Q: The target is a nuclear transport factor 2 family protein from Halobacteria.

Target sequence: MATLQAATTSNGVTVIDVQAVRELCESYCFGTLDWEVDDNDRLSIWGYDAFEVYGRRENGLPDYEAGQRTHEFLRALATYVEEDDELDIQTAGFTKCRFPVLASRYVVRHGDVLRADLRTLEPIED

Starting minibinder: SMSFLELVKKIRAAKDDDEAAELVKKYAEEHGQKNFRPPFLDVLADAVINNPPELLEKFFKLVLQ

A: All structures and effects described here come from computational prediction, not measurement.

Q: Trial 1 makes L55→Y and L62→Q in the binder's fourth helix. L55 rests on target F99 and P100, and L62 on target L118. What happens?

A: The pair is predicted to be advantageous and becomes the incumbent. Y55 has no stable contact and Q62 only grazes target R105 and L118, but binder D46, N51 and F59 gain contacts with target F94, P100 and V101, respectively. The benefit may be indirect.

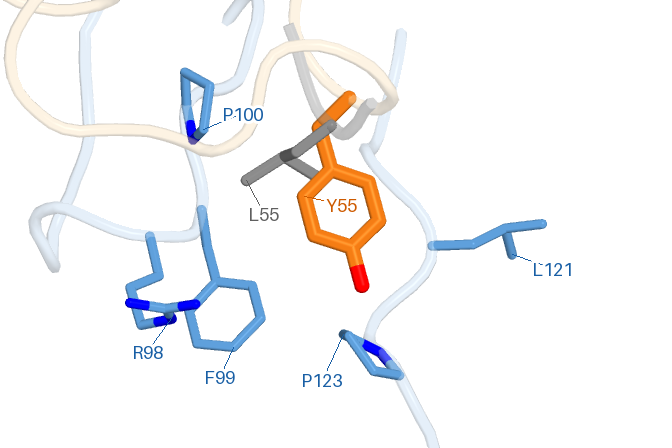
L55→Y near target F99 and P100, with the old side chain gray, the new one orange and target residues blue. Throughout, dashed lines are the polar contacts of just the one model drawn; some don't hold up in repeat predictions, and the text doesn't count them.

Q: Trial 2 combines D17→E, R37→Q, F40→Y and V43→M. D17 has no steady partner. Loop residue R37 hydrogen-bonds to target T9 and S44 and salt-bridges to target E36. In helix 3, F40 and V43 cover the strands around target A7 and A92.

A: These are predicted to be severely damaging, with no reliable binding pose. Losing arginine's charge or crowding the strands could be responsible.

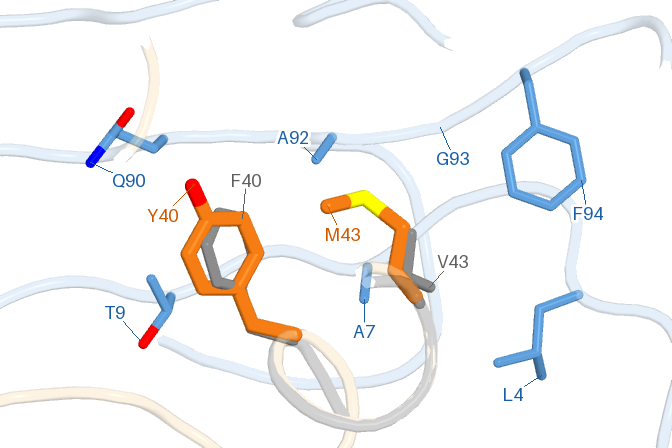
V43→M and F40→Y overlaid on the incumbent's pose, near target A7, T9, A92 and F94.

Q: Trial 3 tries Q62→F, where glutamine brushes target R105 and L118.

A: This mutation is predicted to be advantageous and is carried forward. F62 lies against target A103, S104, R105, A116, D117 and L118. A flat, nonpolar ring probably covers this stretch of sheet better than a flexible polar chain.

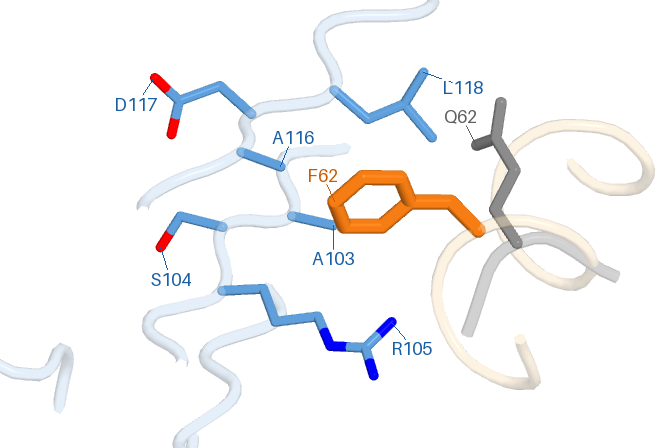
Q62→F beside target A103 to R105 and A116 to L118.

Q: Trial 4 brings F36→M, N51→I, P53→V and F59→L. Loop residues F36 and N51 touch target T9 and F99, respectively. In helix 4, P53 has no regular contact, while F59 meets target A92, V101 to A103 and L118.

A: The set is predicted to be strongly advantageous, and all four enter the incumbent. I51 now packs against target F94, a plausible hydrophobic gain. Yet M36 only skims T9, L59 keeps just V101, V53 remains unengaged and binder R37 loses its salt bridge. The contacts don't explain so large a gain, and no mutation can be credited alone.

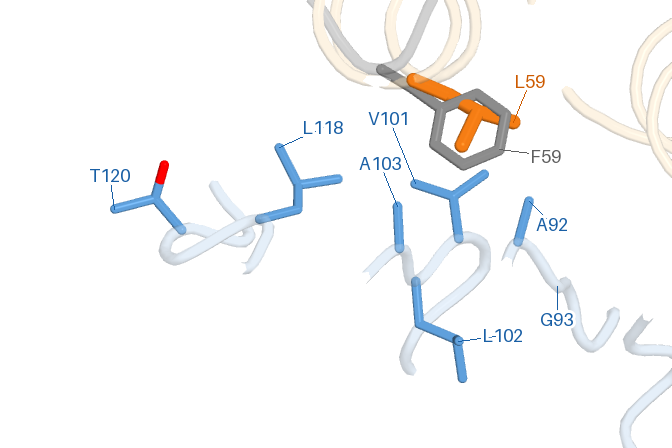
F59→L near target A92, V101, A103 and L118.

Q: Trial 5 makes M36→V, P39→W, V43→L and F62→N. M36 skims target T9, P39 sits on target W46 to Y48, V43 meets target A6, A7 and F94, and F62 covers its sheet patch.

A: Heavily damaging is the prediction, and no convincing complex forms. Asparagine gives up the ring's coverage, while tryptophan and leucine may overfill their sites.

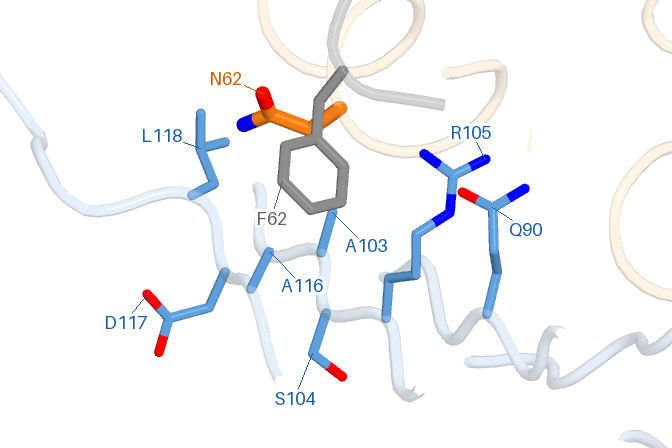
F62→N overlaid on the incumbent's pose, near target A103, R105 and L118.

Q: Trial 6 is D46→E, in helix 3 against target F94.

A: It is predicted to be tolerated, leaving the incumbent in place. E46 still touches F94, so the longer acid apparently adds little.

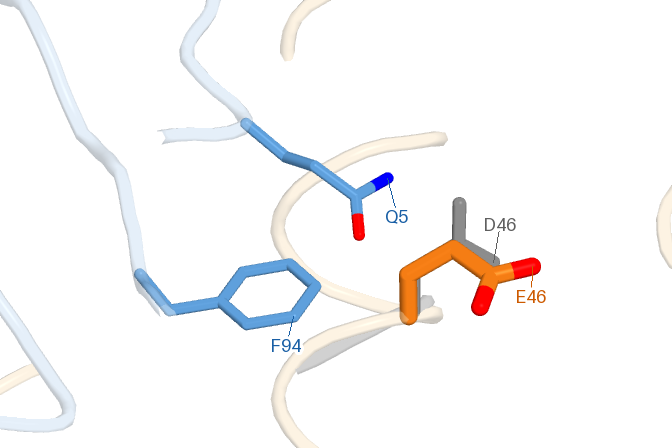
D46→E beside target Q5 and F94.

Q: Trial 7 pairs N50→L with Y55→F. N50, in helix 3, packs against target F94 and K96 and hydrogen-bonds to the latter. Y55 now grazes target V101.

A: Together they are predicted to be damaging. L50 keeps the packing and F55 the light touch, but the hydrogen bond disappears. That is the likelier cause, although tyrosine's hydroxyl goes too.

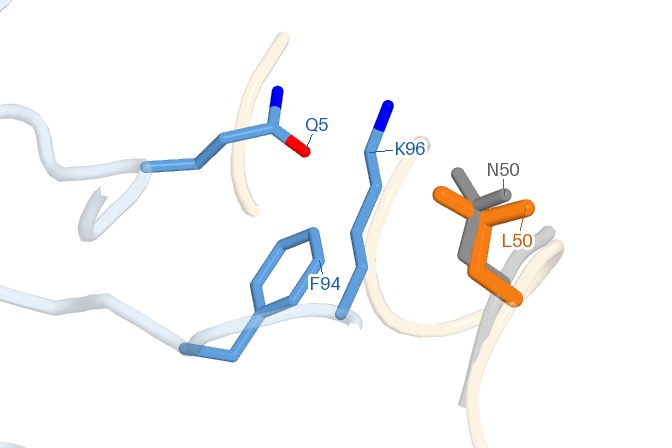
N50→L beside target F94 and K96.

Q: Trial 8 makes K26→Q in helix 2, with no steady target contact.

A: The swap is predicted to be tolerated but isn't kept. Q26 also stays clear of the target, which probably explains the neutral result.

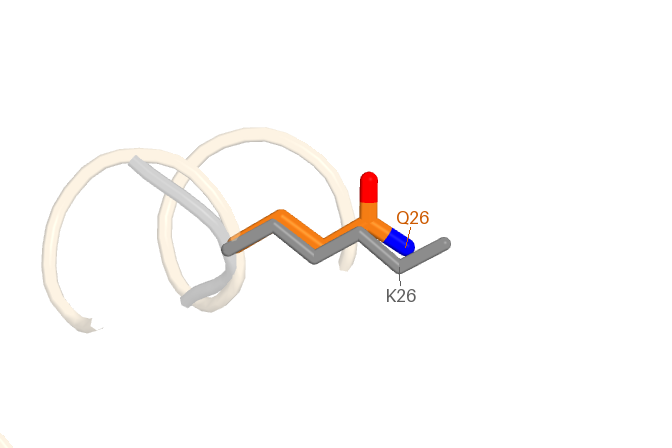
K26→Q, with no target residue close enough to draw.

Q: Trial 9 combines A47→R, E54→D, L59→V and F62→L. A47, in helix 3, touches target F94, E54 has no stable partner, L59 meets target V101, and F62 spans its patch.

A: The combination is predicted to be very damaging, and the pose becomes uncertain. Arginine may not fit against F94, and the smaller residues at 59 and 62 may weaken the packing.

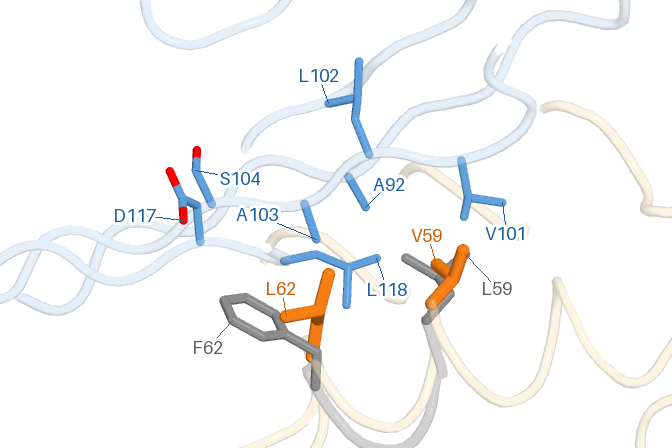
F62→L and L59→V overlaid on the incumbent's pose, near target V101, A103 and L118.

Q: Trial 10 joins D46→E, against target F94, with K58→L in helix 4, against target L118.

A: Predicted to be tolerated, the pair doesn't displace the incumbent. E46 retains F94, while L58 hardly reaches L118, so its hydrophobicity seems to go unused.

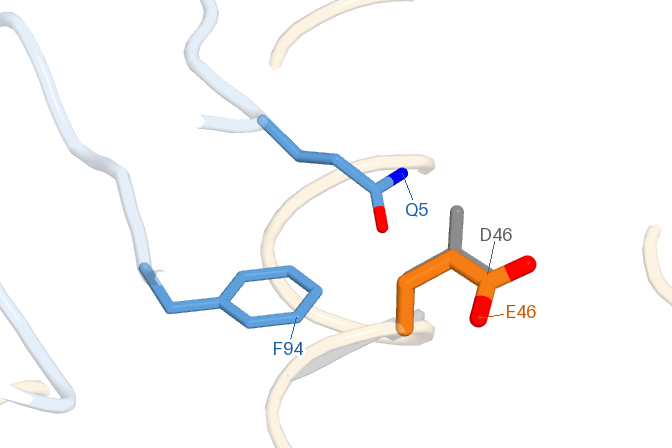
D46→E near target Q5 and F94.

Q: Trial 11 tries I49→K, a helix 3 position without lasting target contact.

A: The added charge is predicted to be tolerated, and the incumbent stands. K49 finds no partner, and a new contact between binder Y55 and target T120 brings no evident benefit.

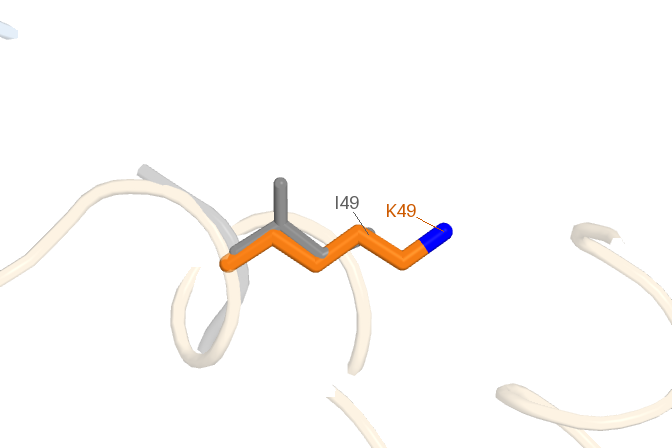
I49→K, with no target residue within drawing range.

Q: Trial 12 makes P38→K, F40→M, Y55→D and Q65→H. P38, Y55 and terminal Q65 lightly touch target Y48, V101 and R105, respectively. F40 spans target A7 to T9 and Q90 to A92.

A: This group is predicted to be damaging. K38 still grazes Y48, D55 meets P100 and H65 packs against R105. However, M40 loses Q90, and binder R37 loses its hydrogen bond to target S44. Those losses may outweigh the gains.

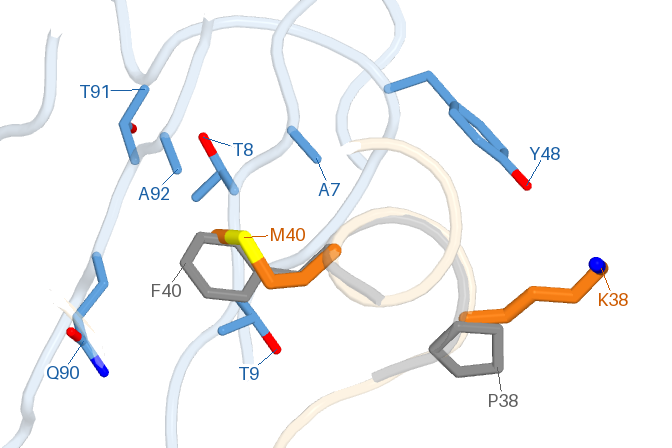
F40→M and P38→K near target T9, Y48, Q90 and A92.

Q: Trial 13 is K9→E in helix 1, which has no consistent target contact.

A: Reversing the charge is predicted to be tolerated, presumably because E9 is also away from the interface. It isn't retained.

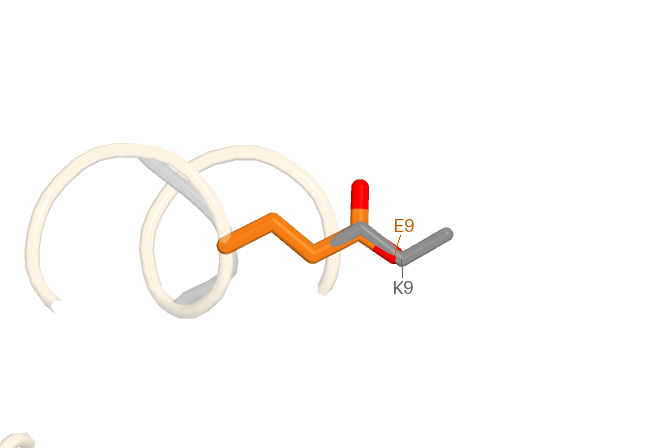
K9→E, with no target residue near enough to show.

Q: Trial 14 brings D46→Q, E54→R, L59→K and F62→Y. D46 touches target F94, E54 nothing steadily, L59 target V101, and F62 the patch around target A103.

A: These four are predicted to be severely damaging, leaving no dependable pose. Lysine against nonpolar V101 is one suspect, and a hydroxyl on the packed ring at 62 is another.

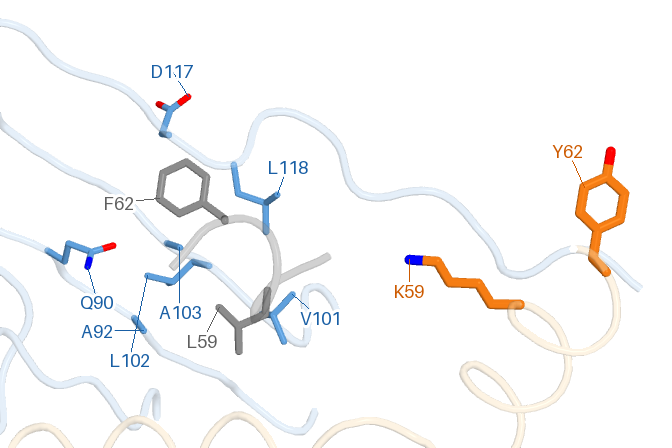
F62→Y and L59→K overlaid on the incumbent's pose, near target V101, A103 and L118.

Q: Trial 15 pairs I11→V, off the interface in helix 1, with D46→E, against target F94.

A: The pair is predicted to be tolerated, and the incumbent remains. V11 stays unengaged and E46 keeps F94. Binder R37 regains its salt bridge to target E36, suggesting that this bridge alone matters little.

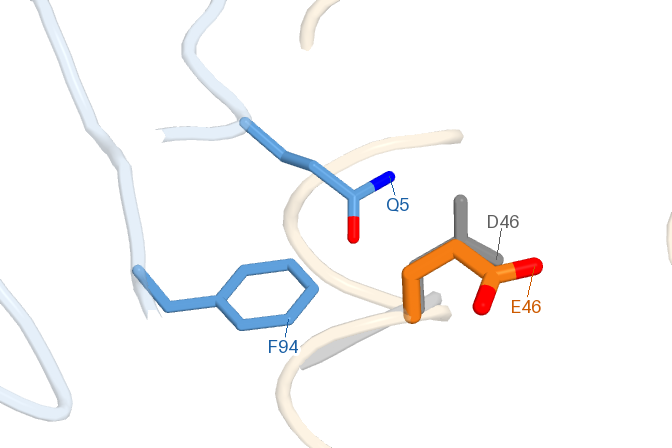
D46→E next to target Q5 and F94.

Q: Trial 16 makes M36→L, D42→E, N50→E and Y55→E. M36 and Y55 graze target T9 and V101, respectively. D42, in helix 3, hydrogen-bonds to target Y48, and N50 to target K96.

A: The result is predicted to be strongly damaging. E42 keeps its hydrogen bond, and L36 and E55 make only glancing contacts. E50 still packs but loses the bond to K96, as L50 did. That loss and an acid near target F99 and V101 may both contribute.

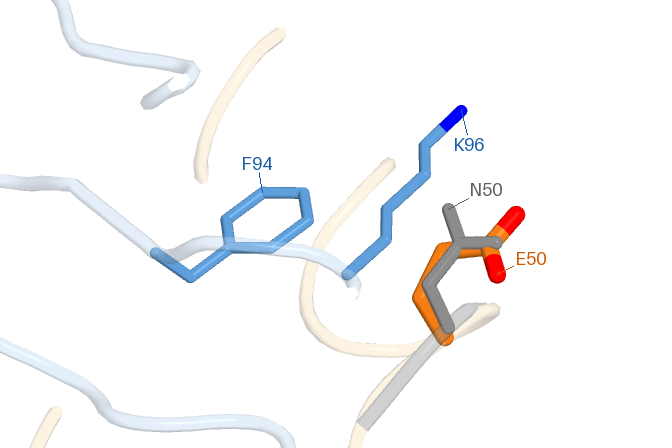
N50→E beside target F94 and K96.

Q: Which design is best overall?

A: The one from trial 4, predicted to bind far better than the start. It carries F36→M, N51→I, P53→V, L55→Y, F59→L and L62→F.

Final sequence: SMSFLELVKKIRAAKDDDEAAELVKKYAEEHGQKNMRPPFLDVLADAVINIPVEYLEKLFKFVLQ

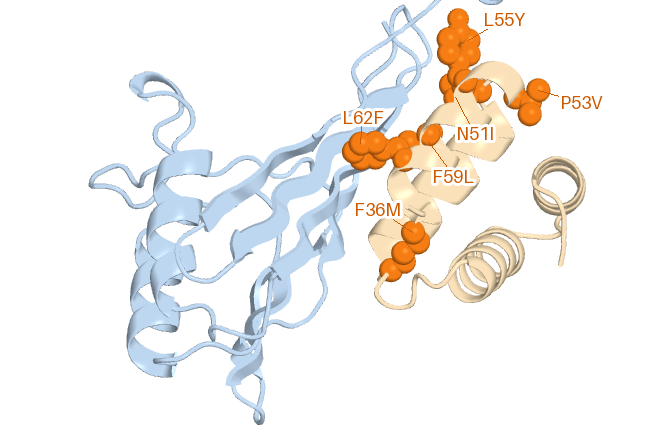
The final complex, with the target pale blue, the binder pale orange and changed side chains as orange spheres.

Q: What does this target want from a binder?

A: The predictions favor nonpolar coverage of its sheet. The clearest case is phenylalanine at binder position 62, over target A103 to R105 and A116 to L118. Binder F40 covers the neighborhood of target T9 and A92, compact P39 fits against target W46 to Y48, V43, A47 and I51 surround target F94, and L59 meets target V101.

Polar contacts complete the modelled interface. The backbones of binder N35 and R37 bond to target T9, R37 also bonds to target S44, D42 to target Y48, and N50 to target K96.

The predictions discourage added bulk at binder 39, 43 or 47, charge at 55 or 59, and replacing F40, N50 or F62, though these warnings come from combined mutations. The substitutions tried at 9, 11, 26, 46, 49 and 58 make little predicted difference.